# Side-chain substitutions in a minibinder against a resolvase

A tryptophan in a loop, followed closely by two leucines and a proline, marks the binding site on this resolvase from Anthocerotibacteraceae. Beside this nonpolar patch lies a more polar stretch bearing tyrosine, glutamine and arginine.

The target sequence, which may be one domain of the protein, is: MPCYLGFDPGTVKCGLAAVRAGQVLVRAVVPMAEALPWVTQAVREFGMAGLVLGNQTGSRSWQVRLQTEFPELPIHLVDERYSSQEARLRYWDFYPARWQGWLPRSLRVVPTPYDDVVAVVLVERFLAQSTLSSV

The starting binder, 88 residues long, is: QSRRYYRRRAQRIFDRFERELRRRLGDRLYNQFNRLLSRNKDQIFDMYFPDEYEDYDEEDFRELERYAEEYRRELFRFADRFARRMRQ

Co-folded model of the target and the binder:
Amino acid sequence: MPCYLGFDPGTVKCGLAAVRAGQVLVRAVVPMAEALPWVTQAVREFGMAGLVLGNQTGSRSWQVRLQTEFPELPIHLVDERYSSQEARLRYWDFYPARWQGWLPRSLRVVPTPYDDVVAVVLVERFLAQSTLSSV
Amino acid sequence: QSRRYYRRRAQRIFDRFERELRRRLGDRLYNQFNRLLSRNKDQIFDMYFPDEYEDYDEEDFRELERYAEEYRRELFRFADRFARRMRQ
């Protein structure tokens, strides 16, 4: 079963997620300085069929850096527009609602960084578009 | 410029949601409901239409409208539950 790594880079923090067969194995929000070590560990632990990256501004420099650091790891770009909005709804699949549990998801405010959930959304988008393409 | 234009359009859409909600609940229940959620509503608007410096285009706006319509559906569903509980 192939495992894919989602990466949502930011200026201070980034989101990372390892997904196999629709299951999130691990996810994290980490400082940018820890991004490459985290990717290295995930590749070693799970074996990655590819890394999924959003296709917006800043992604190109990361694509080059990731290709340099992981030349054997395929990099896939996906449309990341509105991924933050989608992730704000998906957040509650991964985090407890706590005092907002009485509210529907659309009425809740996400209380913490959710870059990890964005990373999950990116992988899910990649897998959805790959279903339309032959393996 | 285009961000300011689209944010203004978004504000008009959310203002329409509030007018519809007030008609649905009546003034008294609407004021009680709005006190409960006014902070959440403000933050939700910023989540859907952030004050970032990226340009929107019409396609971007249509996609964000889809998320806003889901919000409207959930808001009205929740308002109905609130109104039932206030009668108990």

All structures and changes in binding described here are computed, and none has been checked by experiment. The binder meets the target through its second and third helices, and each design is made from the best design so far.

## 1. Positions 63 and 64

The first design makes two substitutions in helix 3, E to D at position 63 and L to Q at position 64. Both original residues touch target Y82, and L64 also touches target Q85. On this prediction, the pair would leave binding about the same. Both new residues still reach Y82, suggesting that this edge accepts polar side chains. The starting design is retained.

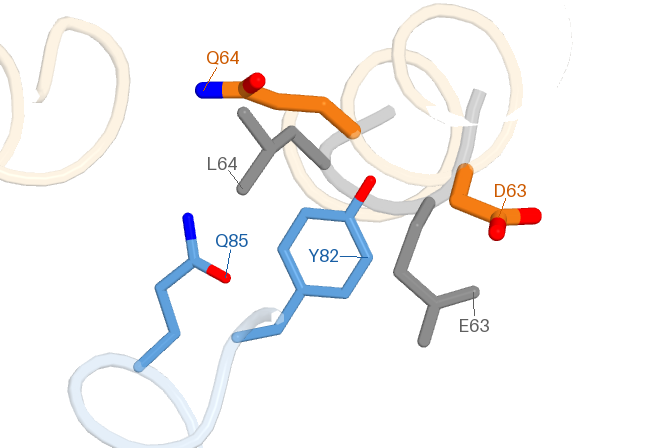
E to D at position 63 and L to Q at position 64, with old side chains gray, new ones orange, and target Y82 and Q85 blue. Here and below, any dashes link polar atoms that lie close in one sampled model; the text counts only contacts that most of the models share.

## 2. Position 40

N to I at position 40 replaces a helix 2 residue that hydrogen-bonds to the backbone of target L107 and touches target V109. The variant is predicted to perform on par with the starting design and is not kept. Isoleucine rests against L107, and the binder shifts, its Q43 bonding to the backbone of target V110. Gains and losses may cancel.

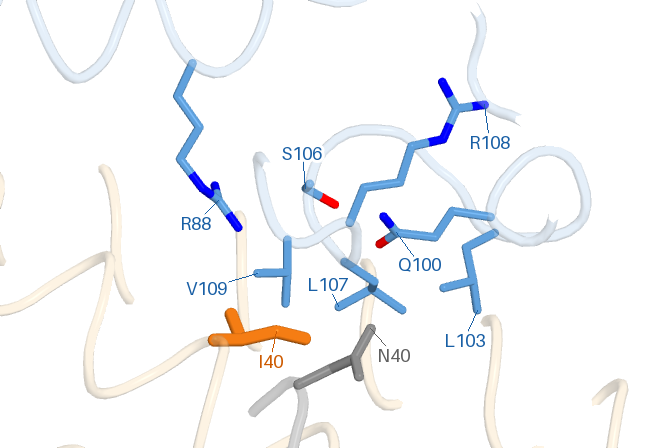
N to I at position 40, near target L107 and V109.

## 3. Position 44

I to H at position 44 alters a helix 2 residue lying against target L107. Predicted affinity is reduced, and the substitution is dropped. The binder cannot be placed reliably, but a polar ring plausibly suits the leucine less well than an aliphatic chain does.

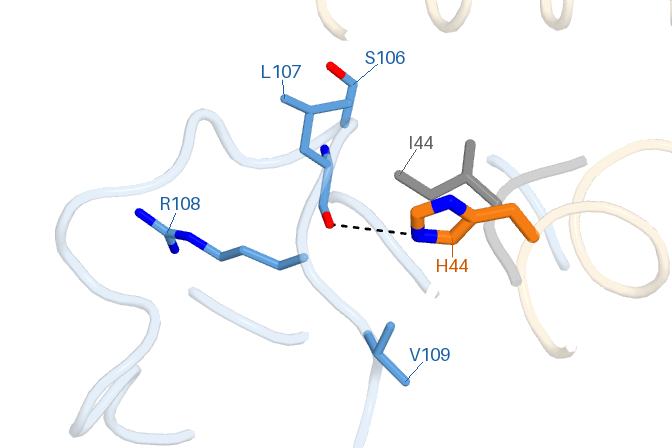
I to H at position 44, near target L107 and V109.

## 4. Position 74

E to P at position 74 changes a helix 3 residue touching target P104 and S106. This binder is expected to bind less tightly and is set aside. Its placement is uncertain, though proline, lacking a backbone amide hydrogen, probably disturbs the helix.

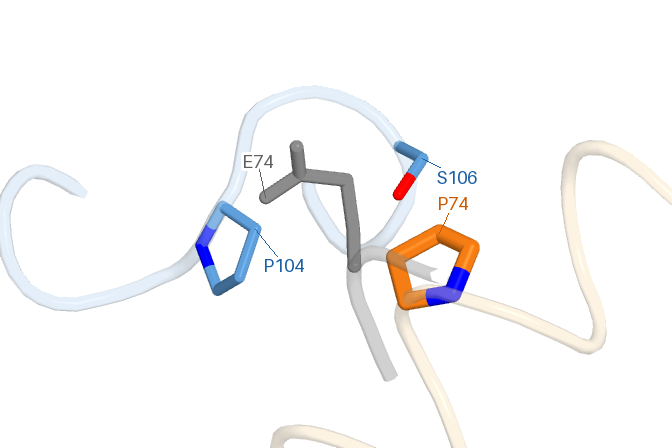
E to P at position 74, beside target P104 and S106.

## 5. Position 44

I to T at position 44 again replaces the isoleucine that meets target L107. By computation, the variant may well bind less tightly than the starting design, which stays. No dependable bound arrangement emerges. Threonine keeps the branching of isoleucine, so this result and the histidine one suggest a need for nonpolar bulk.

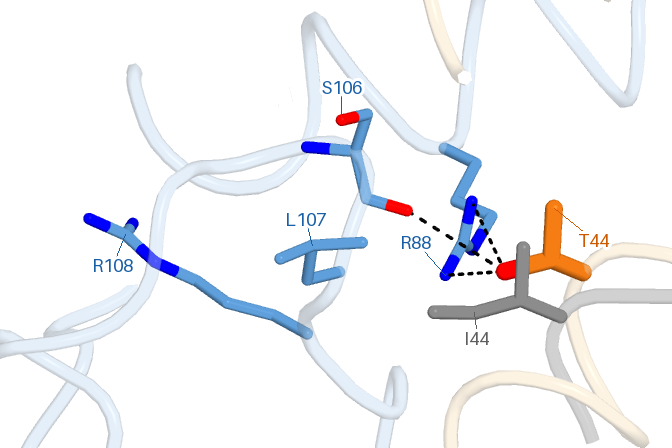
I to T at position 44, near target S106, L107 and R108.

## 6. Position 54

E to Y at position 54 falls in a binder loop with no lasting target contact. On this prediction, the substitution would make little difference to binding, and it is not kept. Tyrosine finds no regular partner either, which likely explains the result.

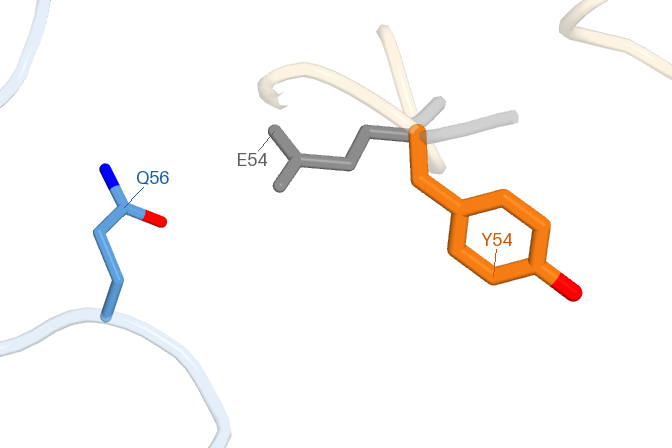
E to Y at position 54, with target Q56.

## 7. Positions 64 and 78

L to K at position 64 accompanies F to E at position 78, both in helix 3. The leucine touches target Y82 and Q85, while the phenylalanine sits among target W102, L103, P104 and L107. The variant is predicted to perform worse than the starting design and is dropped. Its position on the target is unresolved. A charge in the nonpolar patch is a likely cost, although the lysine may contribute.

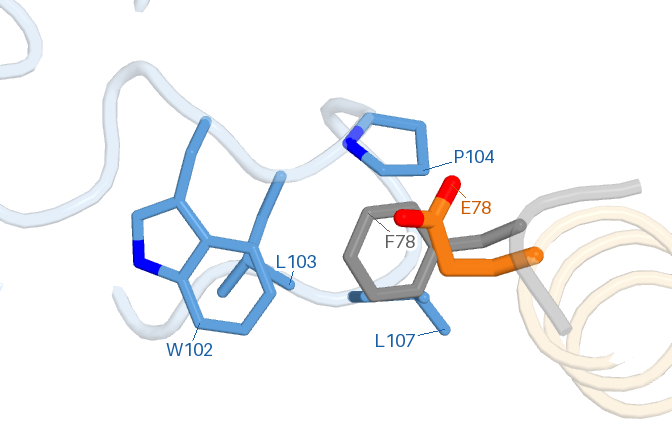
F to E at position 78, among target W102, L103, P104 and L107.

## 8. Position 74

E to D at position 74 shortens the side chain touching target P104 and S106 by one carbon. Predicted affinity is greatly improved, and this becomes the best design so far. Aspartate keeps both contacts and adds a hydrogen bond to S106, probably because its carboxylate sits better against the serine. Elsewhere, binder R39 reaches target W99 and binder N40 bonds to target Q100, while binder D60 loses its salt bridge to target R81.

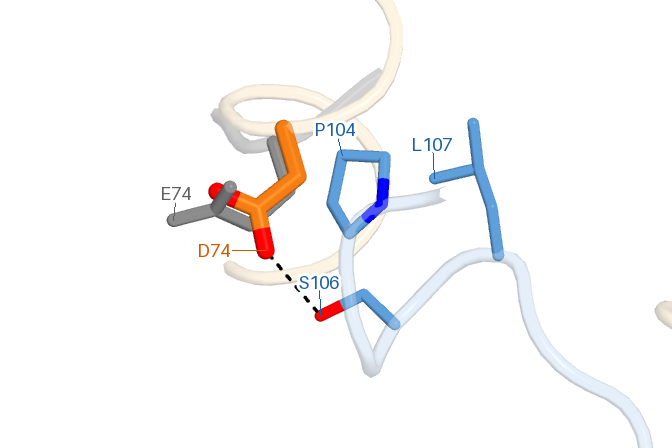
E to D at position 74, beside target P104, S106 and L107.

## 9. Positions 36 and 39

L to P at position 36 and R to H at position 39 replace helix 2 residues touching target W102 and W99, respectively. This binder is expected to bind less tightly than design 8 and is not kept. Neither new residue stays in contact with the target. Losing the tryptophan contacts, distorting the helix with proline, or both could be responsible.

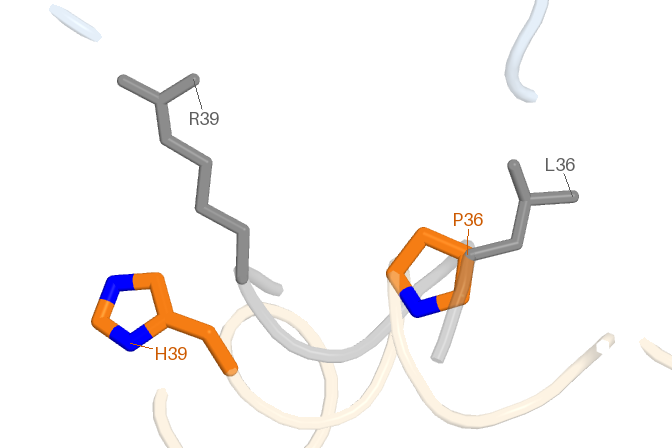
L to P at position 36 and R to H at position 39, with the old binder overlaid on the new pose and no target residue near enough to draw.

## 10. Positions 39 and 75

R to Q at position 39 is paired with L to G at position 75, in helix 3. The arginine touches target W99 and the leucine target L107. By computation, the variant may well bind far less tightly than design 8, which stays. No trustworthy complex is obtained. Glycine removes a nonpolar side chain and may loosen the helix, but its effect cannot be separated from that of glutamine.

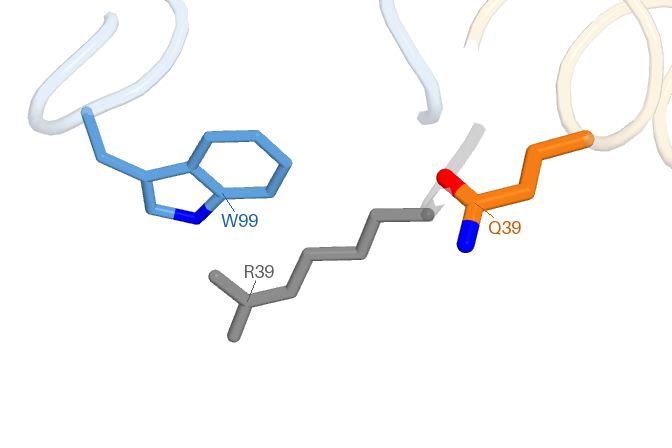
R to Q at position 39 near target W99, with the variant overlaid on the earlier design's pose.

## 11. Position 47

M to Y at position 47 replaces a helix 2 residue lying against target R88, R108 and V109. On this prediction, the substitution would weaken binding, and it is dropped. Tyrosine still touches R88 and bonds to target Q85 and the backbone of target V110, but binder R39 and N40 lose their links to target W99 and Q100. The rigid ring may displace the helix.

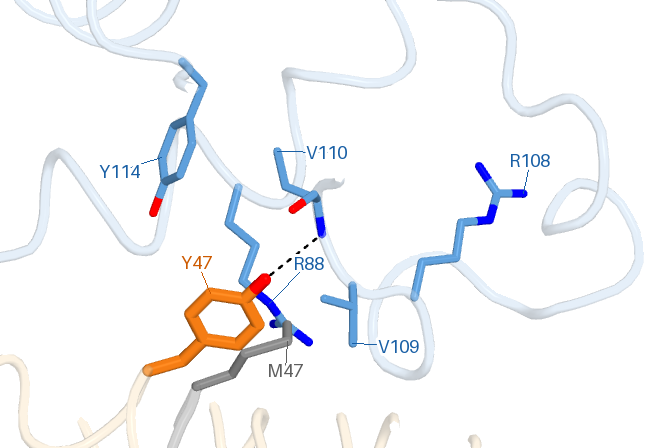
M to Y at position 47, near target R88, R108, V109 and V110.

## 12. Positions 48 and 60

Y to A at position 48, in helix 2, comes with D to T at position 60, in helix 3. The tyrosine hydrogen-bonds to the backbone of target S106, and the aspartate to target Y82. The variant is predicted to perform far worse than design 8 and is discarded. Its binding mode is unclear, though losing aromatic bulk or either bond could matter.

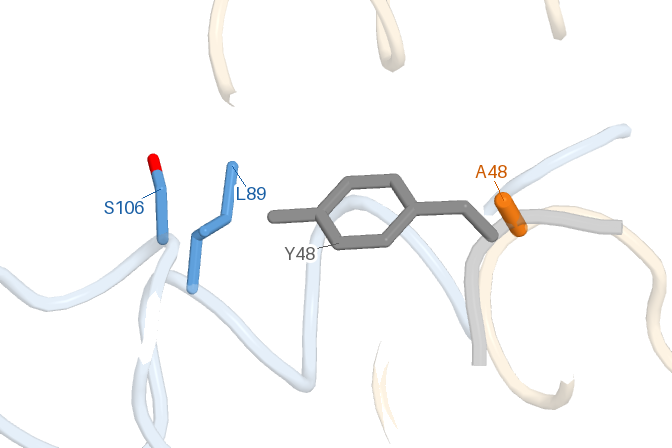
Y to A at position 48 near target L89 and S106, with the variant overlaid on the earlier design's pose.

## 13. Positions 48 and 59

Y to E at position 48 replaces the same partner of target S106, while E to R at position 59 replaces a helix 3 residue salt-bridged to target R81. Predicted affinity is greatly reduced, so design 8 stays. The new glutamate touches target Q85 instead of S106, and the new arginine lies close to R81. Charge repulsion and loss of the ring are both plausible causes.

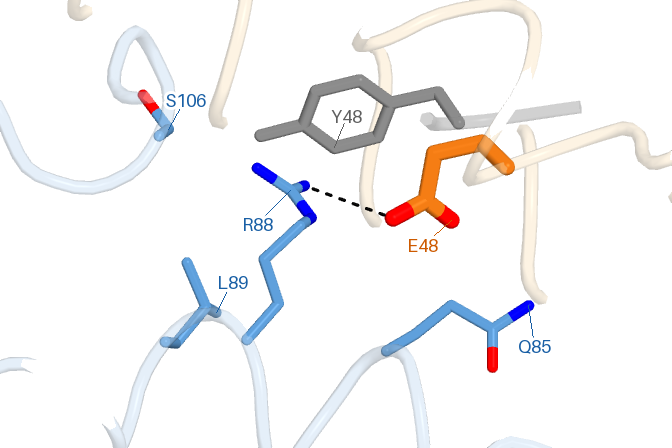
Y to E at position 48, near target Q85, R88, L89 and S106.

## 14. Positions 47 and 67

M to Q at position 47 joins Y to E at position 67, in helix 3. The methionine touches target R88, R108 and V109, and the tyrosine target Q85 and L89. This binder is expected to bind more tightly than design 8, and both substitutions carry forward. Binder Q47 stays against R88 and hydrogen-bonds to the backbone of target R108 and V110, while binder E67 touches Q85. A flexible amide may suit that loop backbone, though neither substitution is tested alone.

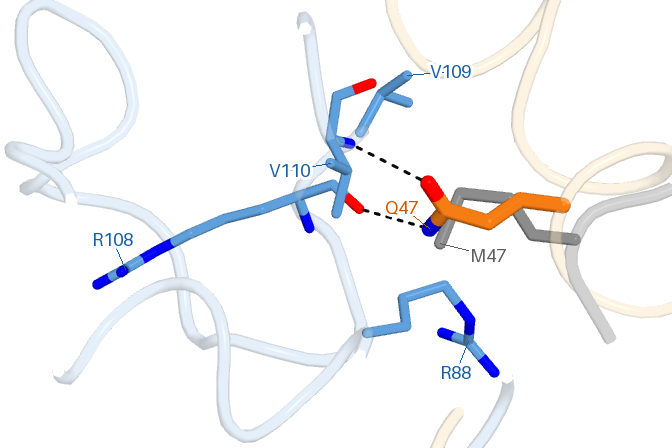
M to Q at position 47, near target R88, R108, V109 and V110.

## 15. Position 67

E to D at position 67 shortens the side chain touching target Q85. Taken alone, this substitution may well weaken predicted binding relative to design 14, and it is dropped. Aspartate keeps the contact and even adds a hydrogen bond to Q85, so the contacts do not explain the result.

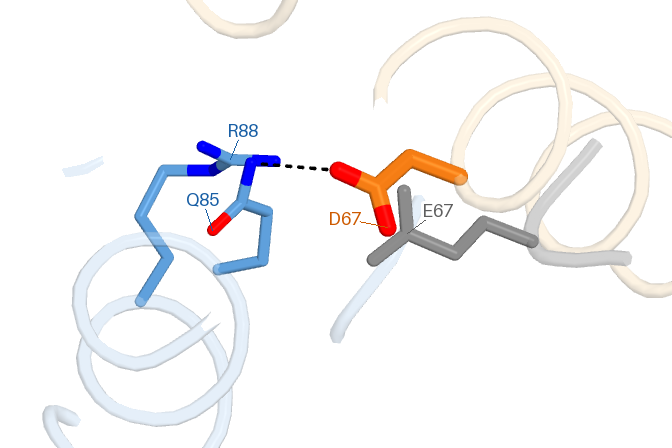
E to D at position 67, beside target Q85 and R88.

## 16. Positions 37 and 66

L to M at position 37, in helix 2, accompanies R to H at position 66, in helix 3. The leucine touches target L103, and the arginine has no consistent target partner. On this prediction, the pair would strengthen binding, giving a new best design so far. Methionine reaches both target L103 and L107, and histidine lies against target Y82. Binder E67 now also touches Y82 and forms a salt bridge with target R88. Closer packing in either region could account for the gain.

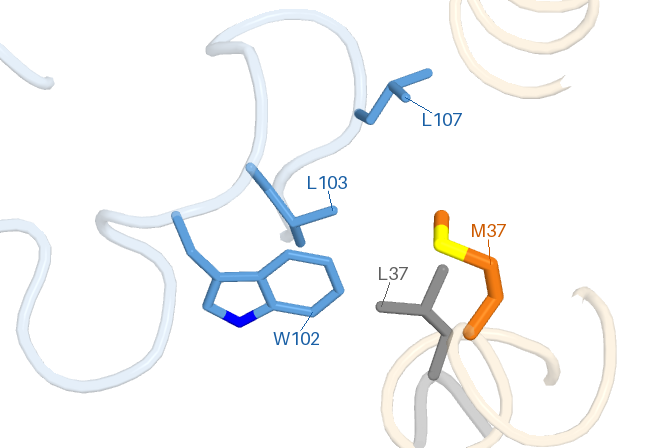
L to M at position 37, near target W102, L103 and L107.

## 17. Positions 67 and 78

E to K at position 67 is combined with F to Y at position 78. The glutamate engages target Y82, Q85 and R88, and the phenylalanine target W102, L103, P104 and L107. The variant is predicted to perform far worse than design 16 and is discarded. Its contacts cannot be assigned with confidence. Lysine may repel R88, and the tyrosine hydroxyl may be costly to bury in the nonpolar patch.

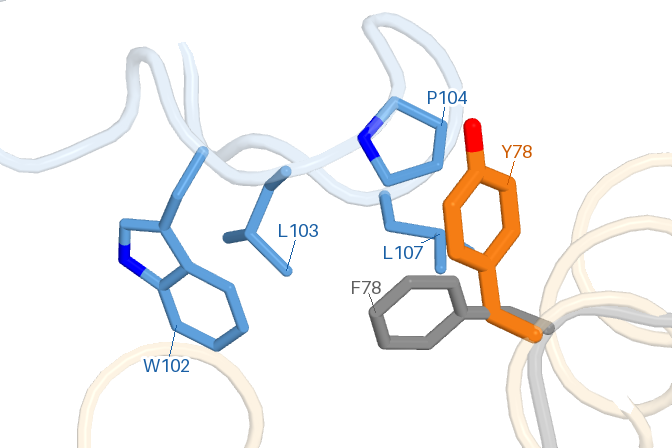
F to Y at position 78 among target W102, L103, P104 and L107, with the variant overlaid on the earlier design's pose.

## 18. Positions 36 and 67

L to M at position 36 comes with E to D at position 67. The leucine touches target W102, and the glutamate target Y82, Q85 and R88. Predicted affinity is greatly reduced, and neither substitution is kept. Methionine still meets W102. Aspartate keeps the salt bridge and touches Q85, but loses the Y82 contact and the backbone hydrogen bond to Q85. Design 15 also disfavors aspartate, perhaps for its shorter reach, although methionine may add to the loss.

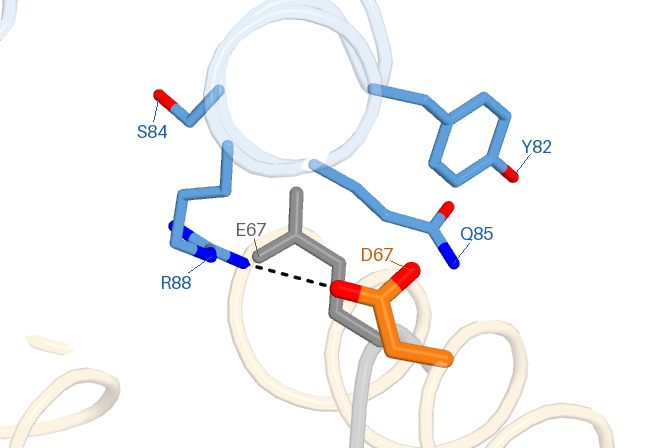
E to D at position 67, near target Y82, S84, Q85 and R88.

## The resulting binder

Design 16 is the best overall, with predicted binding far better than at the start. It carries L to M at position 37, M to Q at position 47, R to H at position 66, Y to E at position 67 and E to D at position 74.

Its sequence is: QSRRYYRRRAQRIFDRFERELRRRLGDRLYNQFNRLMSRNKDQIFDQYFPDEYEDYDEEDFRELEHEAEEYRRDLFRFADRFARRMRQ

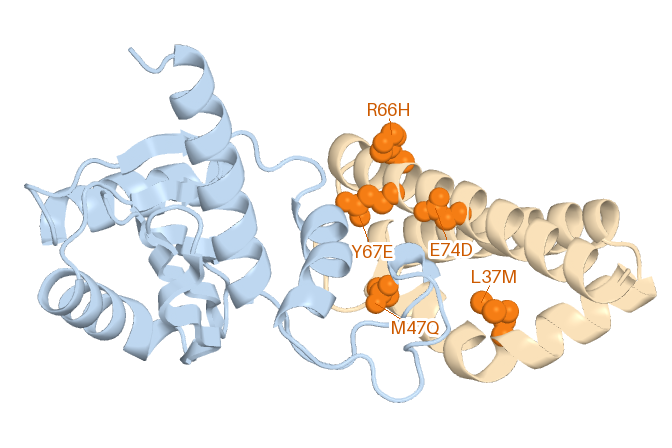
The final complex, with the target pale blue, the binder pale orange, and side chains that differ from the start as orange spheres.

## What this target wants from a binder

The predictions favor nonpolar side chains against target W102, L103, P104, L107 and V109, supplied by binder L36, M37, I44, L75 and F78, together with the ring of Y71. Around this patch they favor polar groups of suitable length. The clearest case is aspartate at binder position 74, bonding to target S106. Binder R39 and N40 engage target W99 and Q100. With support only from paired substitutions, the predictions also favor binder Q47 against the target's loop backbone, E67 beside target Q85 and R88, and H66 against target Y82.

They disfavor polar residues at binder position 44, tyrosine at 47, aspartate at 67 and proline in the contacting helices. Paired substitutions further suggest keeping binder Y48, L75 and F78, and avoiding positive charge opposite target R81 and R88.